How does a small helical protein hold on to a surface that is part grease and part charge? The target, a DUF4252 domain-containing protein from Prevotellaceae, offers nonpolar side chains on its strands and a neighboring helix, interspersed with hydroxyl groups and edged with lysines and arginines. A binder has to cover the nonpolar parts without leaving polar groups stranded. All structures and binding changes here are a computational model's predictions, not observations.

Target sequence: MLLLMAVMATATALAQGDLKTGKAFEQYGHAKGCKMVELHDTRLKGYKLKVYKSLTYKKYGENIATLLKEDRKRAKKIREVVENGRIVSGYYMMPAEEKNINRYILFSNTDSNRGAVIYIEGNLSPQDIMSICYSK

Starting binder, 74 residues: DDEDDVEDKIFRLHLKIFFLRMLALESGSKLLDKVEKVSDKYNDAREDGGGKIDKDTIDELLDIVDDILDEFLN

Modelled complex:
Amino acid sequence: MLLLMAVMATATALAQGDLKTGKAFEQYGHAKGCKMVELHDTRLKGYKLKVYKSLTYKKYGENIATLLKEDRKRAKKIREVVENGRIVSGYYMMPAEEKNINRYILFSNTDSNRGAVIYIEGNLSPQDIMSICYSK
Amino acid sequence: DDEDDVEDKIFRLHLKIFFLRMLALESGSKLLDKVEKVSDKYNDAREDGGGKIDKDTIDELLDIVDDILDEFLN
């Protein structure tokens, strides 16, 4: 019985995933004043996405930045805005876990509480993401 | 099918808002206020629509963010 409990606890830890920022969607996805989108195995702008999550929030910006700081340690920092030692905005590519699938975290706080965080997992290059930003 | 079109537009809107917010924060631009107004309109529309947002509203917001981008680039 105790050995099963220890194994279950280990499996629970693995189920939290390798990205701390993923917890923001779980913790705040249905909070008042937050708006979440979560899509799986879809096609957007012609790109195949395994995961697309976005969360806009009016609170929790510091909590989410704290989660991001852990993931940032392993990230390729494509672009980042830091003010007074605090991450204000960032565009990160996380280490790949699957061939030809990239993982991105896009984070931006207008202030310490309000902002948005986006997670993209799909067959997109960093240039593809920027192309979508410029397209009309 | 109509829902897929809205999801594509929401995806584009969120990426564009992220990009504009990052540019405004990086440069200290007053355009940040306009970006936040778009973000607020999006959130308000979803709140008023019970979590959903119609295509015409998303199209309006996309037009606004594209105008803000033009202001940044000019």

The binder lays its first helix along the site, with the second and third helices touching the edges. Substituted residues are always the binder's, and the residues they contact are the target's.

The first mutant carries M22V and E47Q. Met22, on the first helix, rests against Arg79 and Ser89, while Glu47, on the second, forms a salt bridge with Lys35. In predicted binding, this set underperforms the starting design. Val22 reaches only Ser89, and Gln47 holds Lys35 by a neutral hydrogen bond. The shorter reach, the lost charge pairing or both could be responsible.

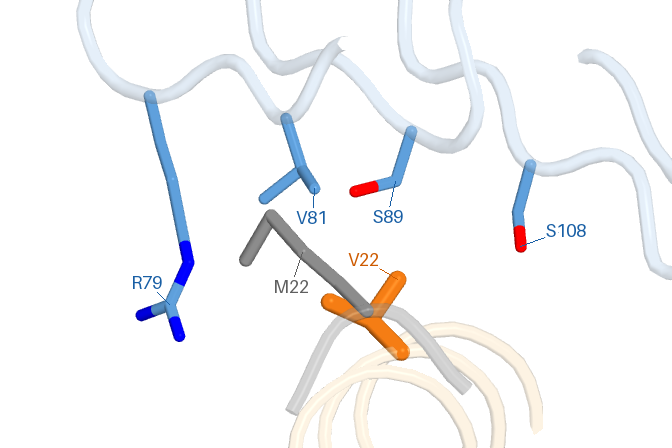
M22V near the target's Arg79 and Ser89, with the old side chain in gray, the new one in orange and target residues in blue. These views use one predicted model apiece and draw its polar contacts as dashes; the text follows the consensus of the predictions, so the two can differ.

Next come L15R, Y42N and E47I. Leu15 lies against Ile132, Tyr42 grazes Val37, and Glu47 pairs with Lys35. What these produce is far weaker predicted binding. The model cannot place this binder with confidence, so its contacts cannot be read. Forcing an arginine into nonpolar surroundings is a plausible cause, though the other substitutions may contribute.

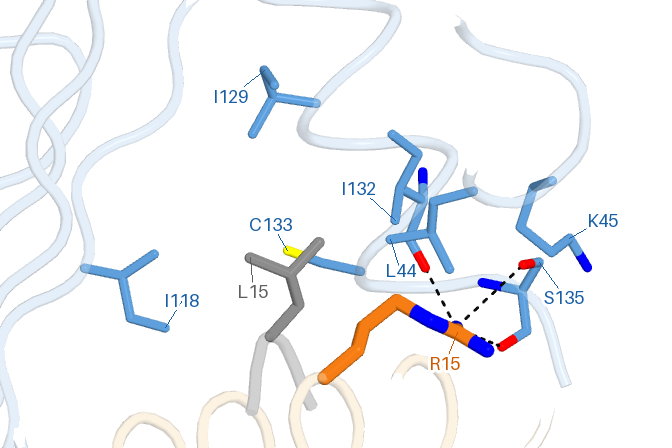
L15R with the target's Ile118, Ile129 and Ile132.

I10M, F18V and R46E are tried together. Phe18 sits on the strand residues Leu106, Phe107 and Ser108, whereas Ile10 only brushes Val37, and Arg46 brushes Met36 and Val37. The computed consequence is that binding worsens greatly. Val18 no longer reaches Phe107, Met10 finds no lasting partner, and Glu46 lies against Lys35, whose salt bridge to the binder's Glu47 disappears. Valine probably fills too little of the ring's space, and the disturbance around Lys35 may add to the cost.

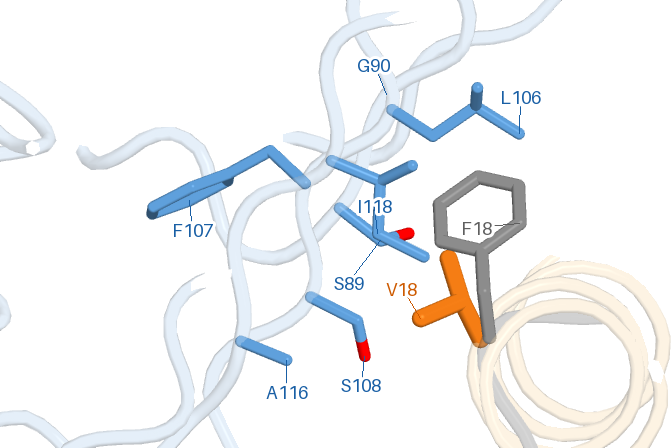
F18V with the target's Leu106, Phe107 and Ser108.

Another mutant combines L25D, R46L and L69V. Leu25 covers Val88, Arg46 skims Met36 and Val37, and Leu69, on the third helix, leans on Tyr134. This variant is one to drop, as it is predicted to bind much worse. Asp25 still faces Val88, Leu46 meets Lys35, and Val69 hardly reaches Cys133 and Tyr134. A carboxylate is costly to strip of water against a valine, which makes L25D a suspect, although its effect is not isolated.

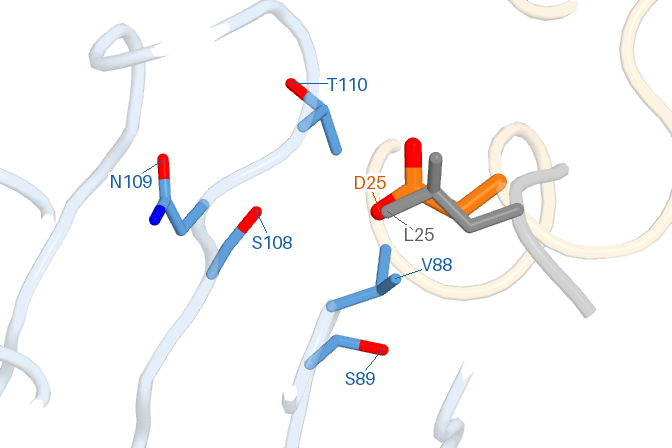
L25D with the target's Val88 and Ser89.

N43K and R46I both fall on the second helix, where Asn43 lightly touches Lys35 and Thr56, and Arg46 lightly touches Met36 and Val37. The call for the pair is that predicted binding is down. Lys43 settles on Thr56 and Ile46 on Lys35, while the binder's Glu47 loses its salt bridge. A new positive charge and a nonpolar side chain may both be poor neighbors for the target's Lys35.

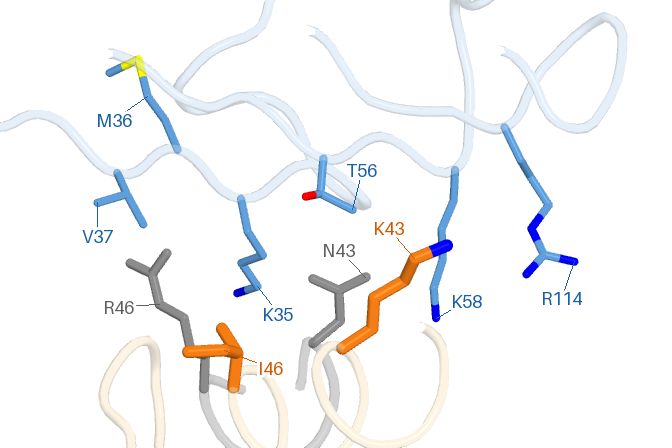
N43K and R46I with the target's Lys35, Met36, Val37 and Thr56.

F11I and L15I sit one turn apart on the first helix. Phe11 contacts Leu44, Leu49, Tyr52 and Ile132, and Leu15 shares Ile132. Together they strengthen modelled binding, making this the best design so far, and both are carried forward. Ile11 gives up Ile132 but adds Leu39, while Ile15 keeps Ile132 and adds Ile120. The branched side chains seem to fit this aliphatic patch more closely, though the credit cannot be divided between them.

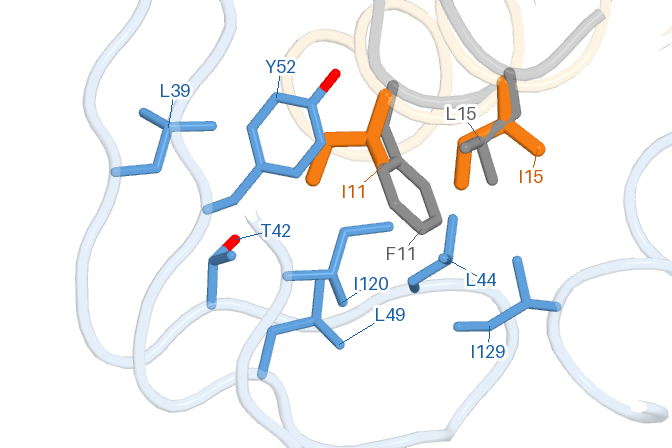
F11I and L15I with the target's Leu39, Leu44, Leu49, Tyr52 and Ile120.

On that background come I10V and R46K. Ile10 is at the fringe of Val37, and Arg46 now donates a hydrogen bond to the backbone of Met36. In predicted standing, the mutant roughly matches the best design so far and is not kept. Val10 has no stable contact, and Lys46 only grazes Met36 and Val37. Neither original contact appears essential, at least while position 46 stays positive.

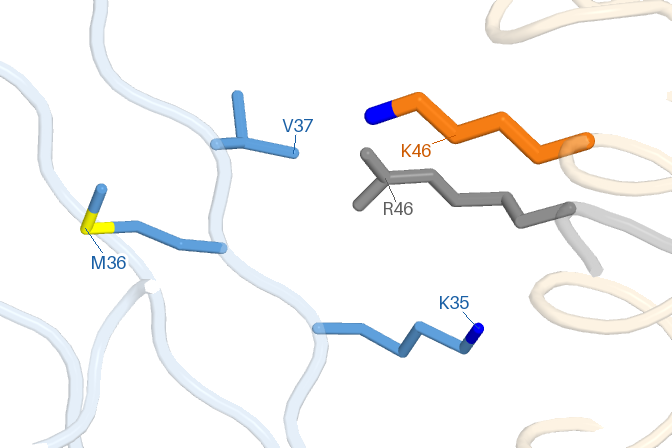
R46K with the target's Lys35, Met36 and Val37.

D40R and Y42G alter the second helix, where Asp40 forms a salt bridge with Arg114 and Tyr42 just reaches Val37. What they produce in the model is weaker binding. Neither Arg40 nor Gly42 keeps a lasting hold on the target. The charge reversal removes an attraction to Arg114, and glycine tends to loosen a helix, so either could explain the loss.

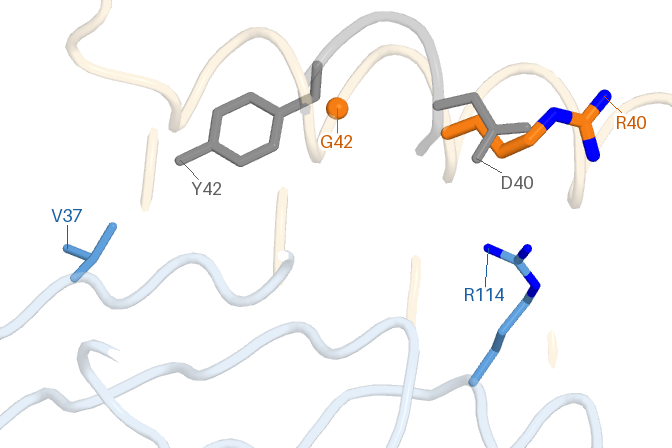
D40R and Y42G with the target's Val37 and Arg114.

The next pair is E7Q and E47D. Glu7, early in the first helix, touches Leu39 and hydrogen-bonds to Thr42, while Glu47 lies against Lys35 in a salt bridge. As for the consequences, predicted binding holds about level, and the pair is set aside. Gln7 keeps Leu39 but releases Thr42, and Asp47 preserves the salt bridge. The bond to Thr42 looks dispensable, and a shorter acid apparently serves Lys35 adequately.

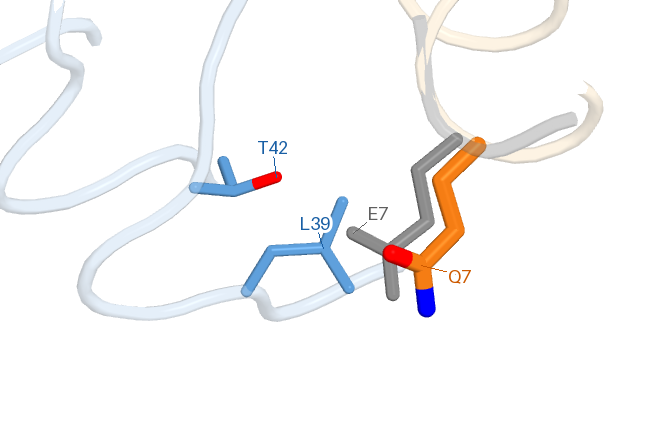
E7Q with the target's Leu39 and Thr42.

E47D is then paired with L69A. Glu47 is the partner of Lys35, and Leu69 rests on Cys133 and Tyr134. This variant offers no clear predicted gain or loss and is not adopted. Asp47 again pairs with Lys35. Ala69 scarcely meets Cys133, but the binder's Leu20 now contacts that cysteine. The third helix seems to need little bulk here.

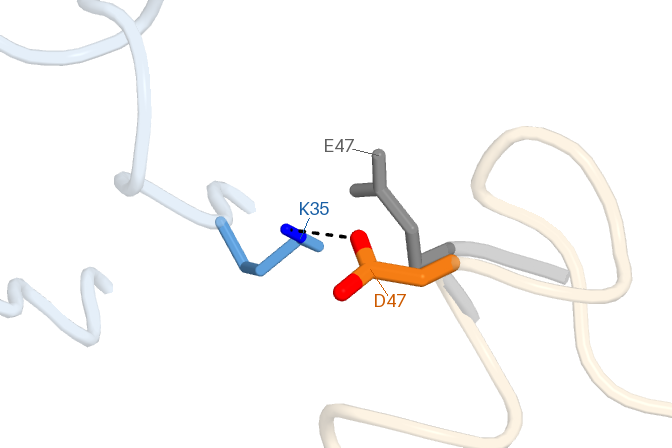
E47D with the target's Lys35.

Another mutant joins F18K to E47D. Phe18 now spreads across Gly90, Tyr91, Leu106, Phe107 and Ser108, and Glu47 pairs with Lys35. The call here is that computed binding is sharply down. The binder shifts on the target, leaving Lys18 against Ser108 and Ala116, and Asp47 paired with Lys58. The binder's Ile11 also loses Leu49. Since E47D is tolerated in the preceding mutants, the likely cause is exchanging a broad ring for a thin, charged chain.

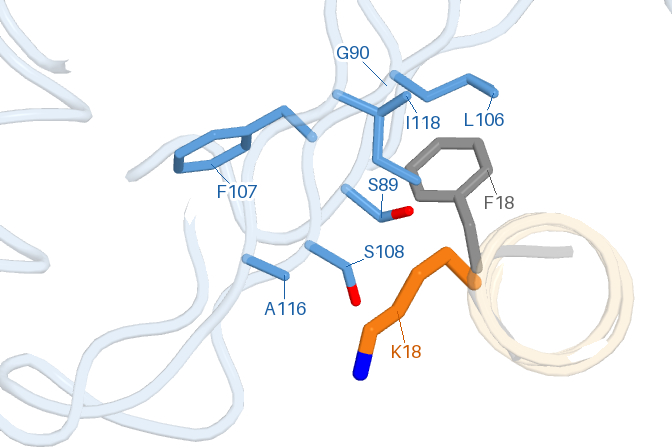
F18K with the target's Leu106, Phe107, Ser108 and Ala116.

R12E, R21L and E36D follow. Arg12 touches Ile132 and sits close to the like charge of Lys45, Arg21 hydrogen-bonds to Ser108, and Glu36 hydrogen-bonds to Thr110. These substitutions greatly weaken predicted binding. Glu12 does gain a salt bridge with Lys45, but Leu21 can only lean on Thr110, and Asp36 falls out of contact. The binder's His14 also loses Val37 and its hydrogen bond to Tyr52. The lost polar contacts may outweigh an exposed salt bridge.

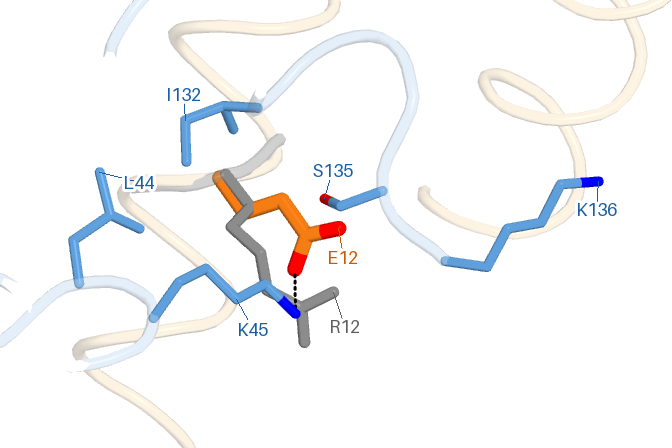
R12E with the target's Lys45 and Ile132.

The next set is R12A, F19W and L69S. Arg12 lies by Lys45 and Ile132, Phe19 contacts Tyr91, Ile129, Met130 and Cys133, and Leu69 rests on Cys133 and Tyr134. In the model, the set about matches the best design so far, which stays in place. Ala12 and Ser69 keep only glancing contacts. Trp19 retains Met130 and Cys133, trades Tyr91 and Ile129 for Arg79 and Tyr134, and hydrogen-bonds to Tyr134. Either ring appears to suit this spot, although gains and losses could be cancelling.

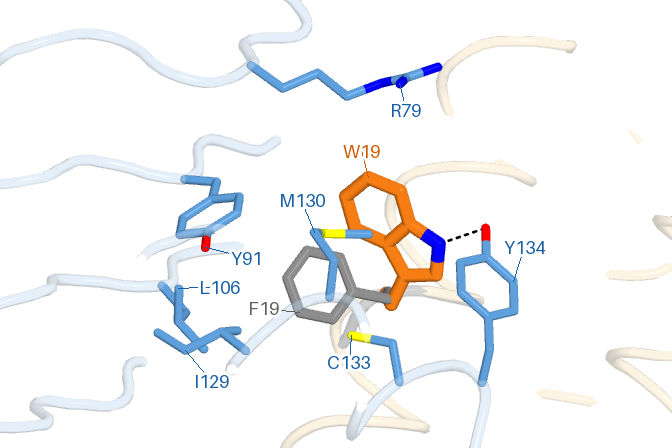
F19W with the target's Arg79, Met130, Cys133 and Tyr134.

R12Y, F19K and D70Y make up another mutant. Arg12 touches Lys45 and Ile132, Phe19 sits between Tyr91 and the target's helix, and Asp70 skims Lys136. What results is weaker predicted binding. Tyr12 adds Leu44 and a hydrogen bond to Ser135, while Tyr70 has no steady partner. Lys19 touches Cys133 and hydrogen-bonds to Tyr134 but leaves Tyr91, Ile129 and Met130. Losing that nonpolar cover is a likely cost, and the binder's His14 also slips off Ser54.

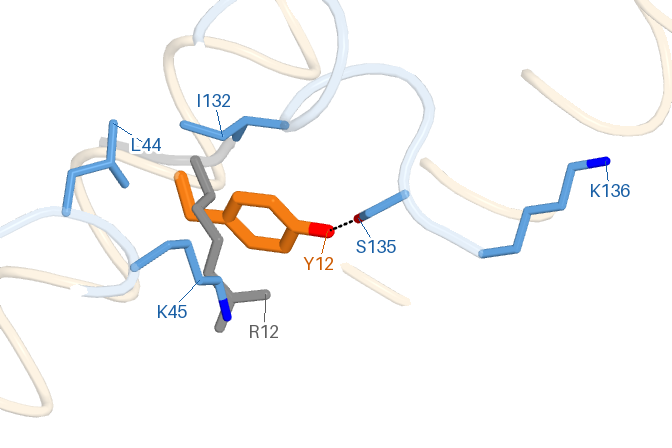
R12Y with the target's Leu44, Lys45, Ile132 and Ser135.

L25Y comes with N43E. Leu25 covers Val88, and Asn43 hydrogen-bonds to Thr56. The modelled consequence is that binding holds roughly steady, so neither is retained. Tyr25 still covers Val88, and Glu43 keeps Thr56 while adding a salt bridge and a backbone hydrogen bond with Lys35. These gains may be offset elsewhere, since the binder's His14 and Arg21 lose their hydrogen bonds to the target's Ser54 and Ser108, respectively.

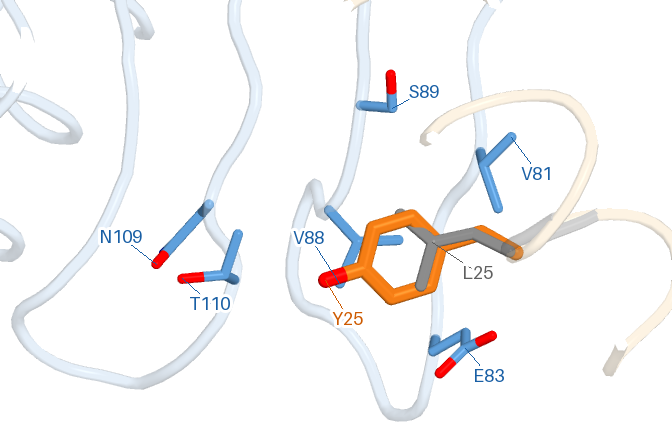
L25Y with the target's Val81, Glu83 and Val88.

E7K, F18W and E47D are combined next. Glu7 touches Leu39 and bonds to Thr42, Phe18 lies across Gly90, Tyr91 and Leu106 through Ser108, and Glu47 pairs with Lys35. This variant is a keeper, predicted to bind better, and with all three substitutions it becomes the best design so far. Lys7 keeps only Leu39, and Asp47 keeps the salt bridge. Trp18 extends to Cys133 and makes hydrogen bonds with the backbone at Gly90 and Phe107. An indole offers both a wider face and a donor that phenylalanine lacks, so it is the likeliest contributor, though F18W is never tested alone.

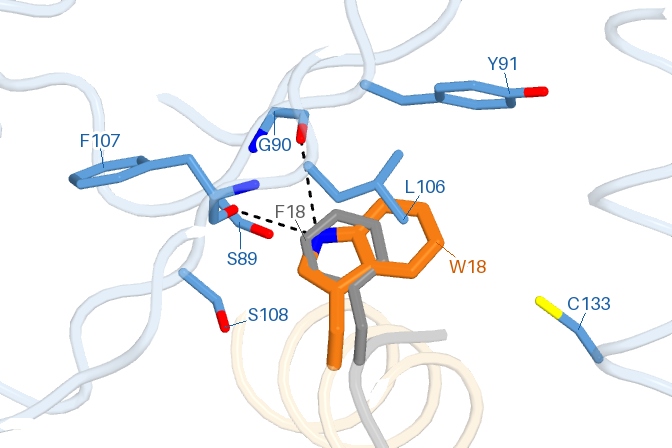
F18W with the target's Gly90, Tyr91, Leu106, Phe107 and Cys133.

That design then receives E26L, D66E and L69M. Glu26 forms a salt bridge with Arg79 and touches Val81, Asp66 lies against Lys136, and Leu69 against Tyr134. The call is that predicted binding is essentially flat, and the substitutions are left behind. Leu26 keeps Val81 without the salt bridge, Glu66 stays on Lys136, and Met69 grazes Cys133. The binder's His14 loses Val37 and Tyr52, while its Ile15 regains Ile132. The contacts do not settle why these changes balance.

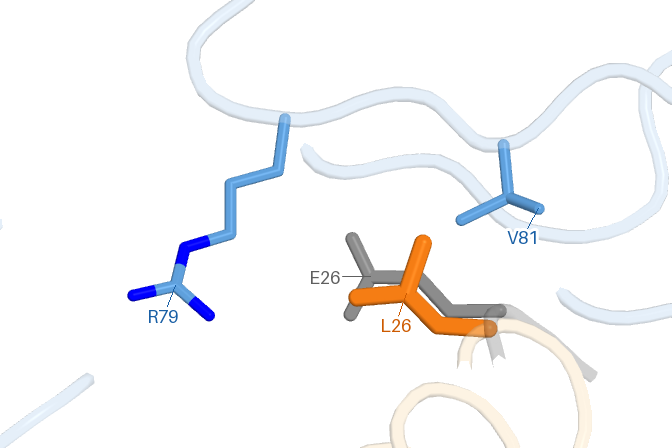
E26L with the target's Arg79 and Val81.

The best design overall carries E7K, F11I, L15I, F18W and E47D. It is predicted to bind better than the start, and the model is confident in its interface.

Final binder: DDEDDVKDKIIRLHIKIWFLRMLALESGSKLLDKVEKVSDKYNDARDDGGGKIDKDTIDELLDIVDDILDEFLN

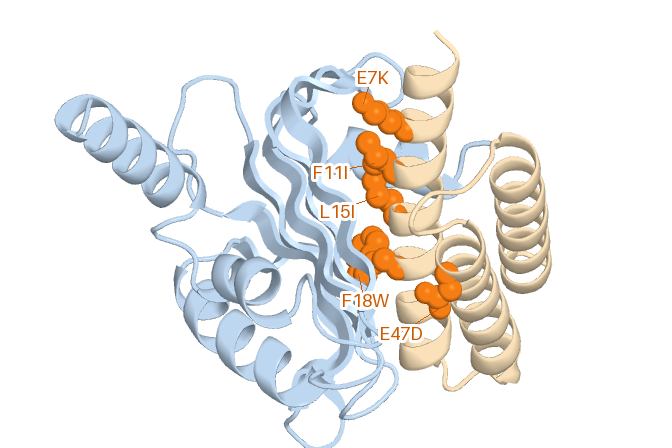
The final complex, with the target in pale blue, the binder in pale orange and side chains that differ from the start as orange spheres.

The predictions favor a binder whose first helix presents a well-fitted, largely nonpolar face. Isoleucines at binder positions 11 and 15 suit the patch around the target's Leu39, Leu44, Leu49 and Ile120. Position 18 favors a large ring, with tryptophan best among those tried, lying over the target's Leu106 and Phe107 and bonding to the backbone. Position 19 takes phenylalanine or tryptophan against the target's Met130 and Cys133, and position 25 takes leucine or tyrosine over its Val88.

Around this core, the favored designs keep the binder's His14 near the target's Tyr52 and Ser54, Met22 reaching Arg79, and Arg21 and Glu36 near Ser108 and Thr110. They also keep acids at binder positions 40 and 47, facing the target's Arg114 and Lys35, and a basic residue at 46. Binder positions 7, 10 and 69 appear more forgiving. Because the substitutions come in groups, each preference is an inference, but the predictions argue against charges at binder positions 15, 18, 19 and 25, against shrinking the ring at 18, and against giving up core packing or several hydrogen bonds for a salt bridge at the rim.